# Editing a minibinder against a DnaA N-terminal domain

Our target was a DnaA N-terminal domain-containing protein from Dinoroseobacter. DnaA is best known for initiating chromosome replication in bacteria.

The target sequence: MATRMGQGAEVPQSNVVPLRPVPEVSRAGGLWPQVQLQLRDSYPAQFATWFSKLEEVDLEGGCLTLAAPSAFVAATVMRDFEGLLVSAARQVEPSIHRVVLQKP

The starting design, a 94-residue minibinder: SNSYRAQAAIIRDERGNAVYLRLYGREIRSGLPFSDDYQIRPDPSAPGGAYVVLPDGSRVAITMFMDFVRREMSDDYRRIKRAVERFYREVAAQ

The predicted pose of the binder on its target:
């Protein structure tokens, strides 16, 4: 339930939705499912709109590559949320220094 | 040729009323910049008077979508903007 307060985010409202129904994180999955849990906790509205739609493609050389369902989503996420995604990813894997989006 | 650029088509109901504007690309050989399929639908309550249905079915405000077009698809921007404005005029005339 801990909410990150370093991002200047909206009100950290836990009273909006209980987080009980968080889907299980795959143990065989890559880094991204773990990052998604943190993003869902910290930025639930942005997660529902943007980050829930992204899938891990590759992680190599400290660069996390994600797939987006459209060019619009890819461009918007990179423009508005790149720094937020890098920061969240680094909390799970400190060697990450870049997050990039590819279109399907 | 126009086959490598975004296309716009007004989709109409059985009475001929404009229902939404379809933006799509026709894929050509490698490097086609616009292959997604988007629907612009009027909504007087939305910012900019419309929303866009994305390929995954979700909705975003037309203002966010047009910012994306202006930045990422500048070659198509004026044409798409004109198509949207024409669509608005047709909807308003109904």

The site combined the target's helical residues T49, W50, K53, A71, F72, V73, A75 and R79 with its loop residues P69, S70, K103 and P104. It offered aromatic rings to pack against, positive charges and backbone groups for hydrogen bonding.

At the start, the binder's Y38, L54, V60, M64, F65 and F68 gathered around target F72. Binder D36 hydrogen-bonded to the backbone of target A71, and binder D56 formed a salt bridge with target K53.

A script chose the edits, and each trial was built on the best design so far, which we will call the parent. No affinity was measured, so every structure and outcome here is a prediction.

## 1. E27N

We begin in a binder loop, where E27N was computed to be strongly favorable and gave us a new parent. Neither the glutamate nor the asparagine made steady contact with the target, although binder Y4 now packed on target A71. Removing a negative charge may have let the loop settle differently, but the contacts do not explain so large a gain.

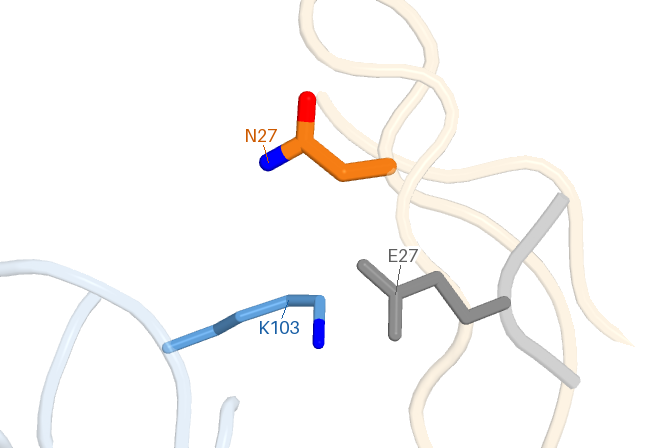
E27N near target K103, with the old binder laid onto the new pose, the old side chain gray, the new one orange and target residues blue. Here and below, any dashes link polar atoms that lie close in one sampled model; the text counts only contacts that most of the models share.

## 2. V60F and K81R

With V60F in strand 5 and K81R in helix 2, computed binding went up, and both were carried forward. Valine had reached only target F72, whereas phenylalanine also packed on T49 and W50, as a broad ring can on an aromatic patch. Meanwhile, binder L54, P55 and D56 lost their packing on target F72, S70 and K53, respectively. Position 81 made no steady contact either way, so F60 seems the likelier contributor, though it was not tested alone.

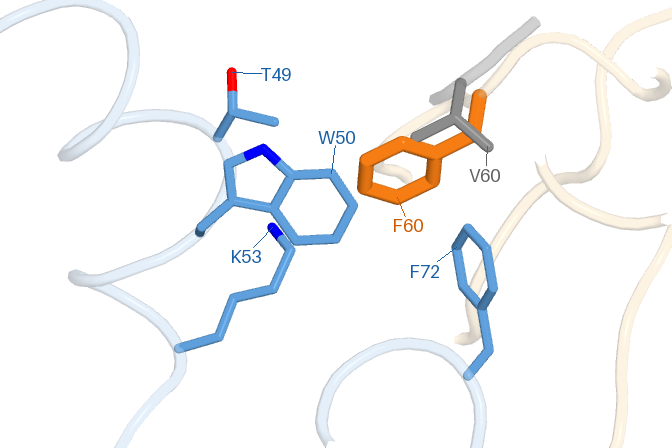
V60F beside target T49, W50, K53 and F72.

## 3. N27E and F34W

The loop edits N27E and F34W were together predicted to be severely damaging, and we kept the parent. Binder N27 had lacked a steady contact, and F34 had only grazed target K103. The variant could not be placed confidently on the target. Restoring the glutamate undid the gain-making edit of trial 1, but this pair could not tell us what each change cost.

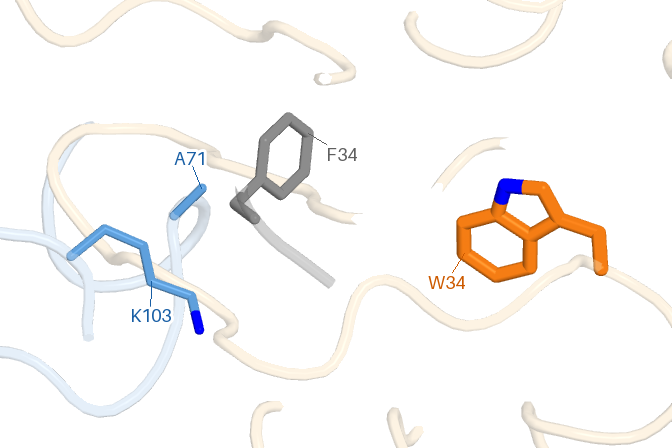
F34W near target A71 and K103, with the variant laid onto the earlier design's pose.

## 4. F34W

On its own, F34W was expected to give a much weaker binder, and it was set aside. Again no reliable pose emerged, so the tryptophan was enough to upset this parent. Perhaps the larger ring did not fit the loop as it was then arranged.

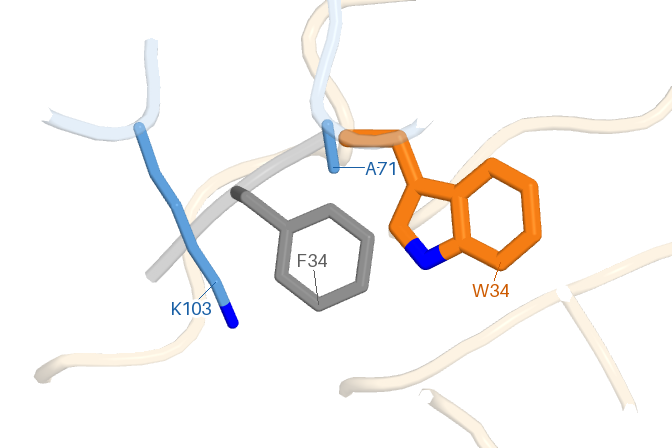
F34W with target A71 and K103.

## 5. F34A

Shrinking the same residue with F34A was computed to be highly unfavorable, so the parent stood. The model found no convincing way to dock it. Since both a larger and a smaller side chain disrupted the prediction, F34 may have supported the binder's own loop, a role its faint contact with target K103 would not reveal.

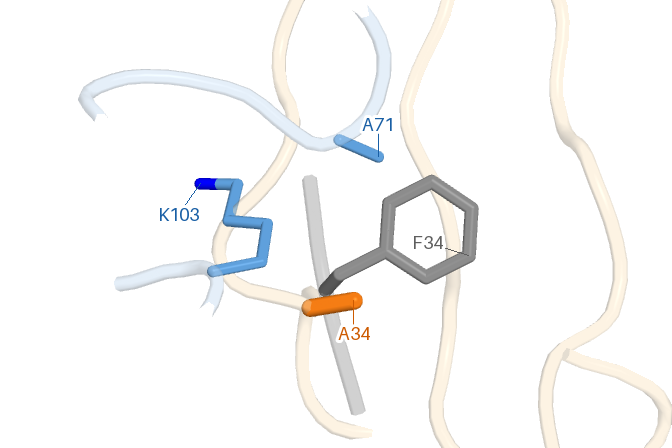
F34A near target A71 and K103, with the variant overlaid on the earlier pose.

## 6. Y38F and R71M

When Y38F in strand 3 was combined with R71M in helix 1, the modelled interface deteriorated sharply, and neither was kept. Binder Y38 had packed on target F72, and binder R71 on target R79. Their replacements only brushed those partners.

The pose shifted, breaking the salt bridges from binder D36 to target K103 and from binder D67 to target R79. Binder E72 also left target A75. Losing the tyrosine hydroxyl, the arginine or both may have unsettled the alignment.

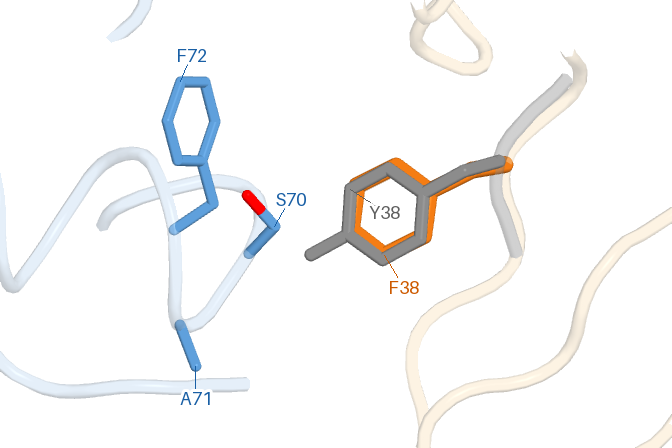
Y38F beside target S70, A71 and F72.

## 7. R29N and F34W

Pairing the loop edits R29N and F34W was predicted to be advantageous, and this variant became the parent. Where F34 had skimmed target K103, W34 packed on target A71 and P104. Binder S3 gained a hydrogen bond to K103, and binder N27 bonded to the backbone of K103 and P104, while binder D36 gave up its salt bridge to K103.

Position 29 had no steady target contact before or after, yet it was the only difference from trial 4. Replacing the long, charged arginine may have let the loop accommodate tryptophan. An edit's value can depend on the rest of the binder.

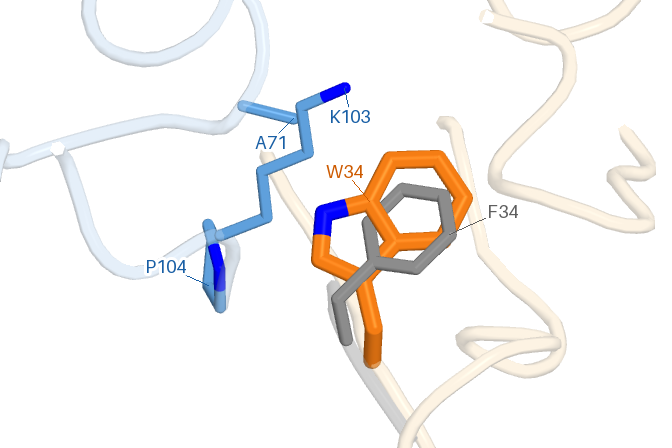
F34W among target A71, K103 and P104.

## 8. E72D

Computed binding went down steeply with E72D in helix 1, and the edit was dropped. Binder E72 had packed on target A75 and formed a salt bridge with target K103, whereas the aspartate variant had no dependable pose. The charge was unchanged, so the shorter reach or aspartate's poorer fit in helices probably mattered.

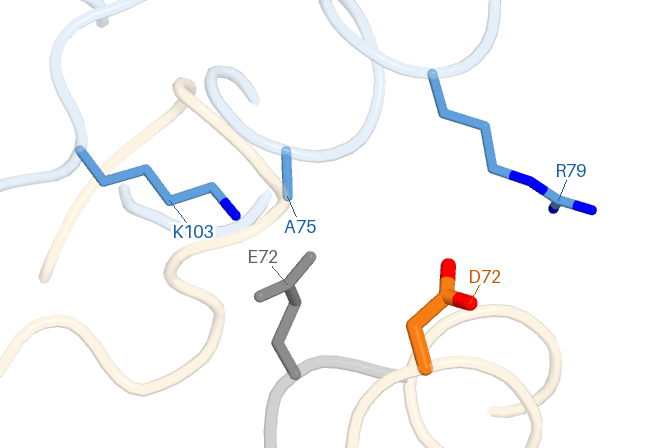
E72D near target A75, R79 and K103, with the variant placed on the earlier pose.

## 9. F65L

Also in helix 1, F65L was computed to be unfavorable and was not retained. Leucine still packed on target F72, as phenylalanine had. However, binder Y38 lost its packing on target S70 and its hydrogen bond to the F72 backbone, and binder N27 lost its bond to the backbone of target K103. The ring may therefore have helped position other interface residues.

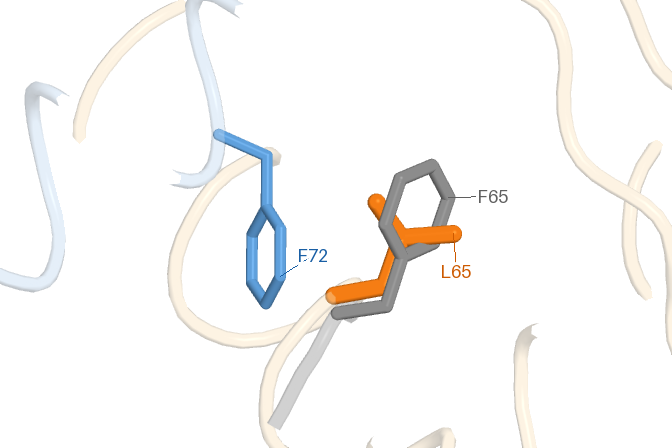
F65L against target F72.

## 10. Y4Q and F65L

Combining the loop edit Y4Q with F65L was expected to make a far weaker binder, and the parent stayed. Binder Y4 had packed on target A71 and K103 and hydrogen-bonded to the P104 backbone. This variant could not be confidently positioned, although F65L alone could. That suggests glutamine added to the harm, perhaps because it lacks tyrosine's flat packing surface.

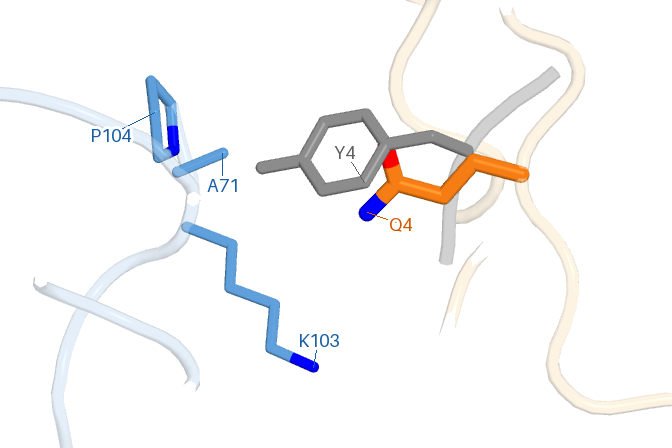
Y4Q near target A71, K103 and P104, with the variant laid onto the earlier pose.

## 11. D56Y and F68Y

D56Y in a loop and F68Y in helix 1 were jointly predicted to be very damaging, and both were discarded. Binder Y56 traded the salt bridge with target K53 for packing on T49, K53 and P69 and a hydrogen bond to the T49 backbone. Binder S58 also engaged T49. Binder Y68 kept the packing on target A71, F72 and A75 and added a bond to the F72 backbone.

Elsewhere, binder Y38 and N27 lost the same contacts as in trial 9. The new interactions apparently could not make up for the displaced ones.

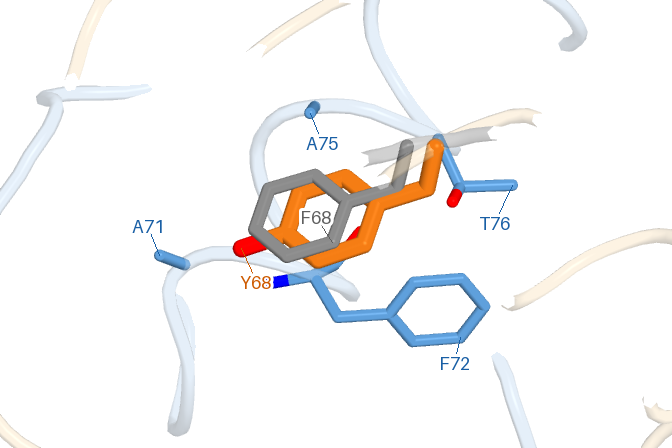
F68Y with target A71, F72, A75 and T76.

## 12. D36Q and E72I

With D36Q in strand 3 and E72I in helix 1, the modelled interface deteriorated badly, so we stayed with the parent. Binder D36 had packed on target S70 and hydrogen-bonded to the A71 backbone, while binder E72 had paired with target K103. No trustworthy pose remained. Removing both acids from a lysine-bearing site is a plausible cause, but their effects cannot be separated.

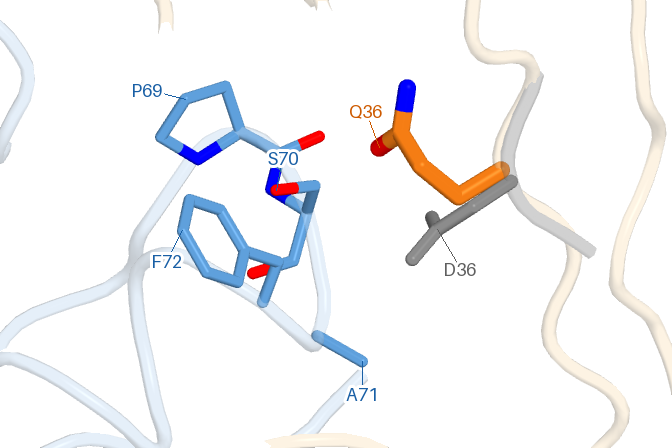
D36Q near target P69, S70, A71 and F72, with the variant overlaid on the earlier pose.

## 13. R71Y

R71Y in helix 1 lowered computed binding and was not carried forward. Binder R71 had packed on target R79 despite their like charges, and tyrosine hardly reached it. Arginines can stack their flat ends, and that packing may have outweighed the repulsion. Methionine had also kept little of this contact in trial 6.

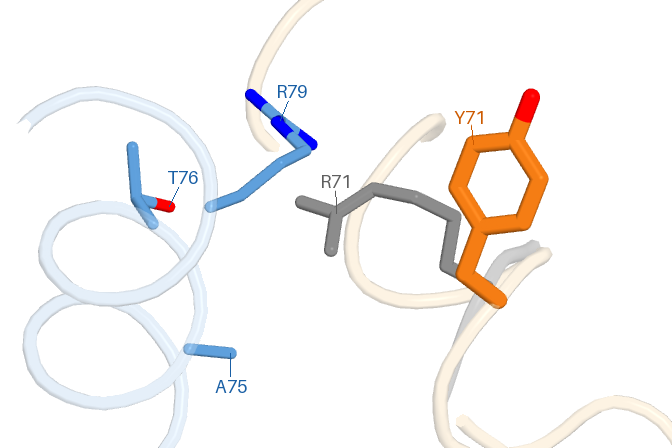
R71Y beside target A75, T76 and R79.

## 14. D67R and F68Q

The neighboring helix 1 edits D67R and F68Q were computed to be deeply unfavorable, leaving the parent in place. Binder D67 had formed a salt bridge with target R79, and binder F68 had covered target A71, F72 and A75. The variant had no credible pose. Either reversing the charge or putting a polar amide on that nonpolar patch could have been responsible.

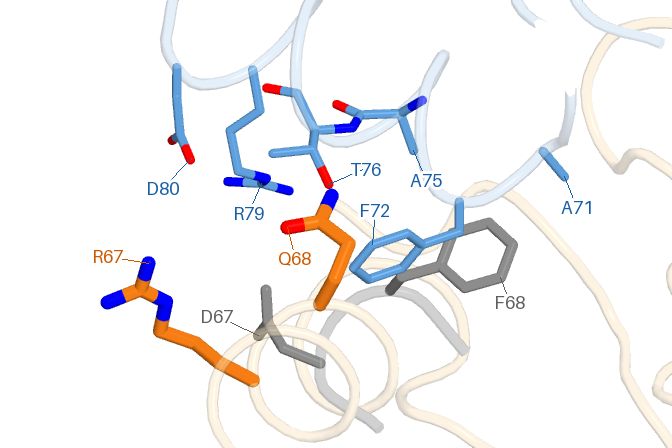
F68Q and D67R with target A71, F72, A75, T76, R79 and D80.

## 15. S58Q and F60I

In strand 5, S58Q and F60I were expected to yield a weaker binder, and neither was adopted. Binder S58 had hydrogen-bonded to target K53, whereas glutamine packed on target T49 and bonded to its backbone. Isoleucine at 60 reached only target F72, giving up T49 and W50.

The pose moved, bringing binder P55 onto target S70 and binder D56 against target K53, but pulling binder Y38 off S70 and F72. Like trial 2, this suggests a preference for a ring at 60, though both comparisons included a second edit.

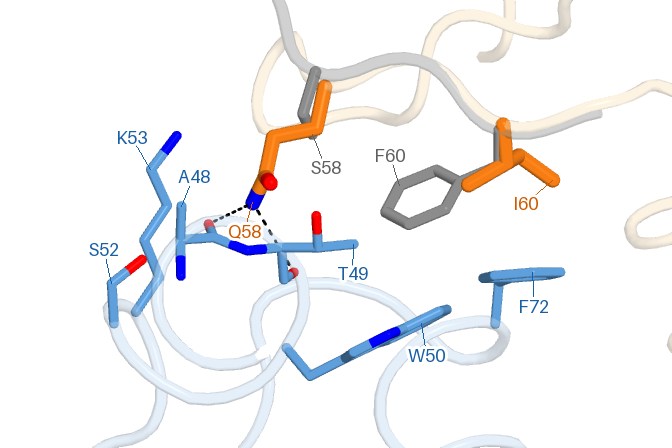
F60I and S58Q with target A48, T49, W50, S52, K53 and F72.

## 16. N27I and D36N

N27I in a loop and D36N in strand 3 sent computed binding far down, and the parent was retained. The model could not settle on a reliable pose. Isoleucine's side chain cannot make the hydrogen bonds that binder N27 had made to the backbone of target K103 and P104. Asparagine kept the shape of binder D36 but lost its charge beside target A71. Either change could have mattered.

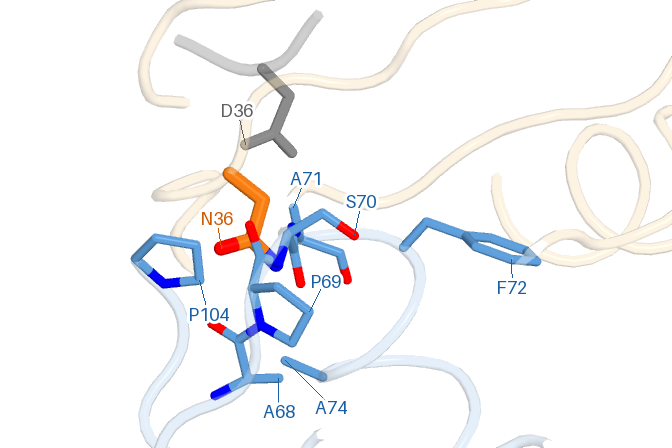
D36N near target P69, S70, A71, F72 and P104, with the variant placed on the earlier pose.

## 17. S3Y and Y4W

Near the binder's N-terminus, the loop edits S3Y and Y4W were predicted to be heavily damaging and were not kept. Binder S3 had hydrogen-bonded to target K103, and binder Y4 had fitted against target A71, K103 and P104. The variant's placement was uncertain. Two bulkier side chains may have crowded this corner.

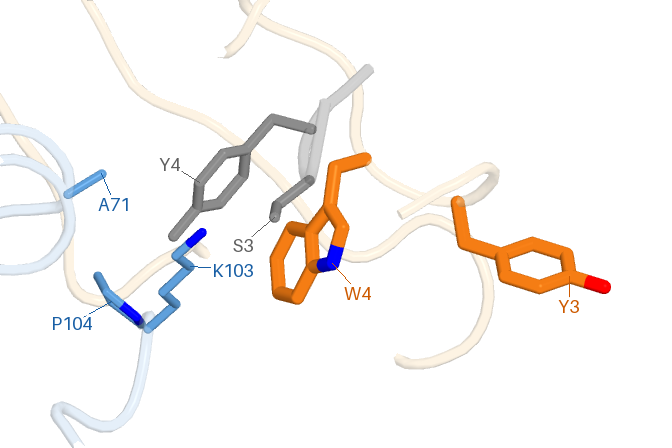
Y4W and S3Y near target A71, K103 and P104, with the variant laid onto the earlier pose.

## What this target wants from a binder

The best design came from trial 7 and carried E27N, R29N, F34W, V60F and K81R. It had a confidently modelled interface and was expected to be a much stronger binder than the starting design.

The final sequence: SNSYRAQAAIIRDERGNAVYLRLYGRNINSGLPWSDDYQIRPDPSAPGGAYVVLPDGSRFAITMFMDFVRREMSDDYRRIRRAVERFYREVAAQ

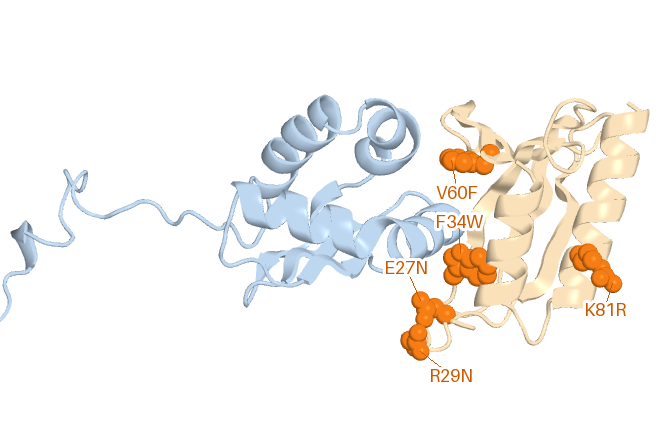
The whole final complex, with the target pale blue, the binder pale orange and side chains that differ from the start as orange spheres.

The predictions favored a largely aromatic cluster around target F72, built from binder Y38, F60, M64, F65 and F68. F60 extended it to target T49 and W50, and even leucine was a poorer choice than phenylalanine at 65.

At target A71, K103 and P104, they favored packing from binder Y4 and W34, with hydrogen bonds from binder S3, N27 and D36. Tryptophan at 34 was favorable only alongside N29.

Around the edge, the favored design matched the target's positive charges with acids: binder D56 with K53, D67 with R79 and a full-length E72 with K103. Binder R71 was preferred to tyrosine despite facing another arginine.

The predictions argued against trimming the central rings, shortening or removing those acids, and adding bulk at binder positions 3 and 4, though much of that evidence came from paired edits. They also warned against new contacts that came at the cost of binder Y38's hold on target S70 and F72.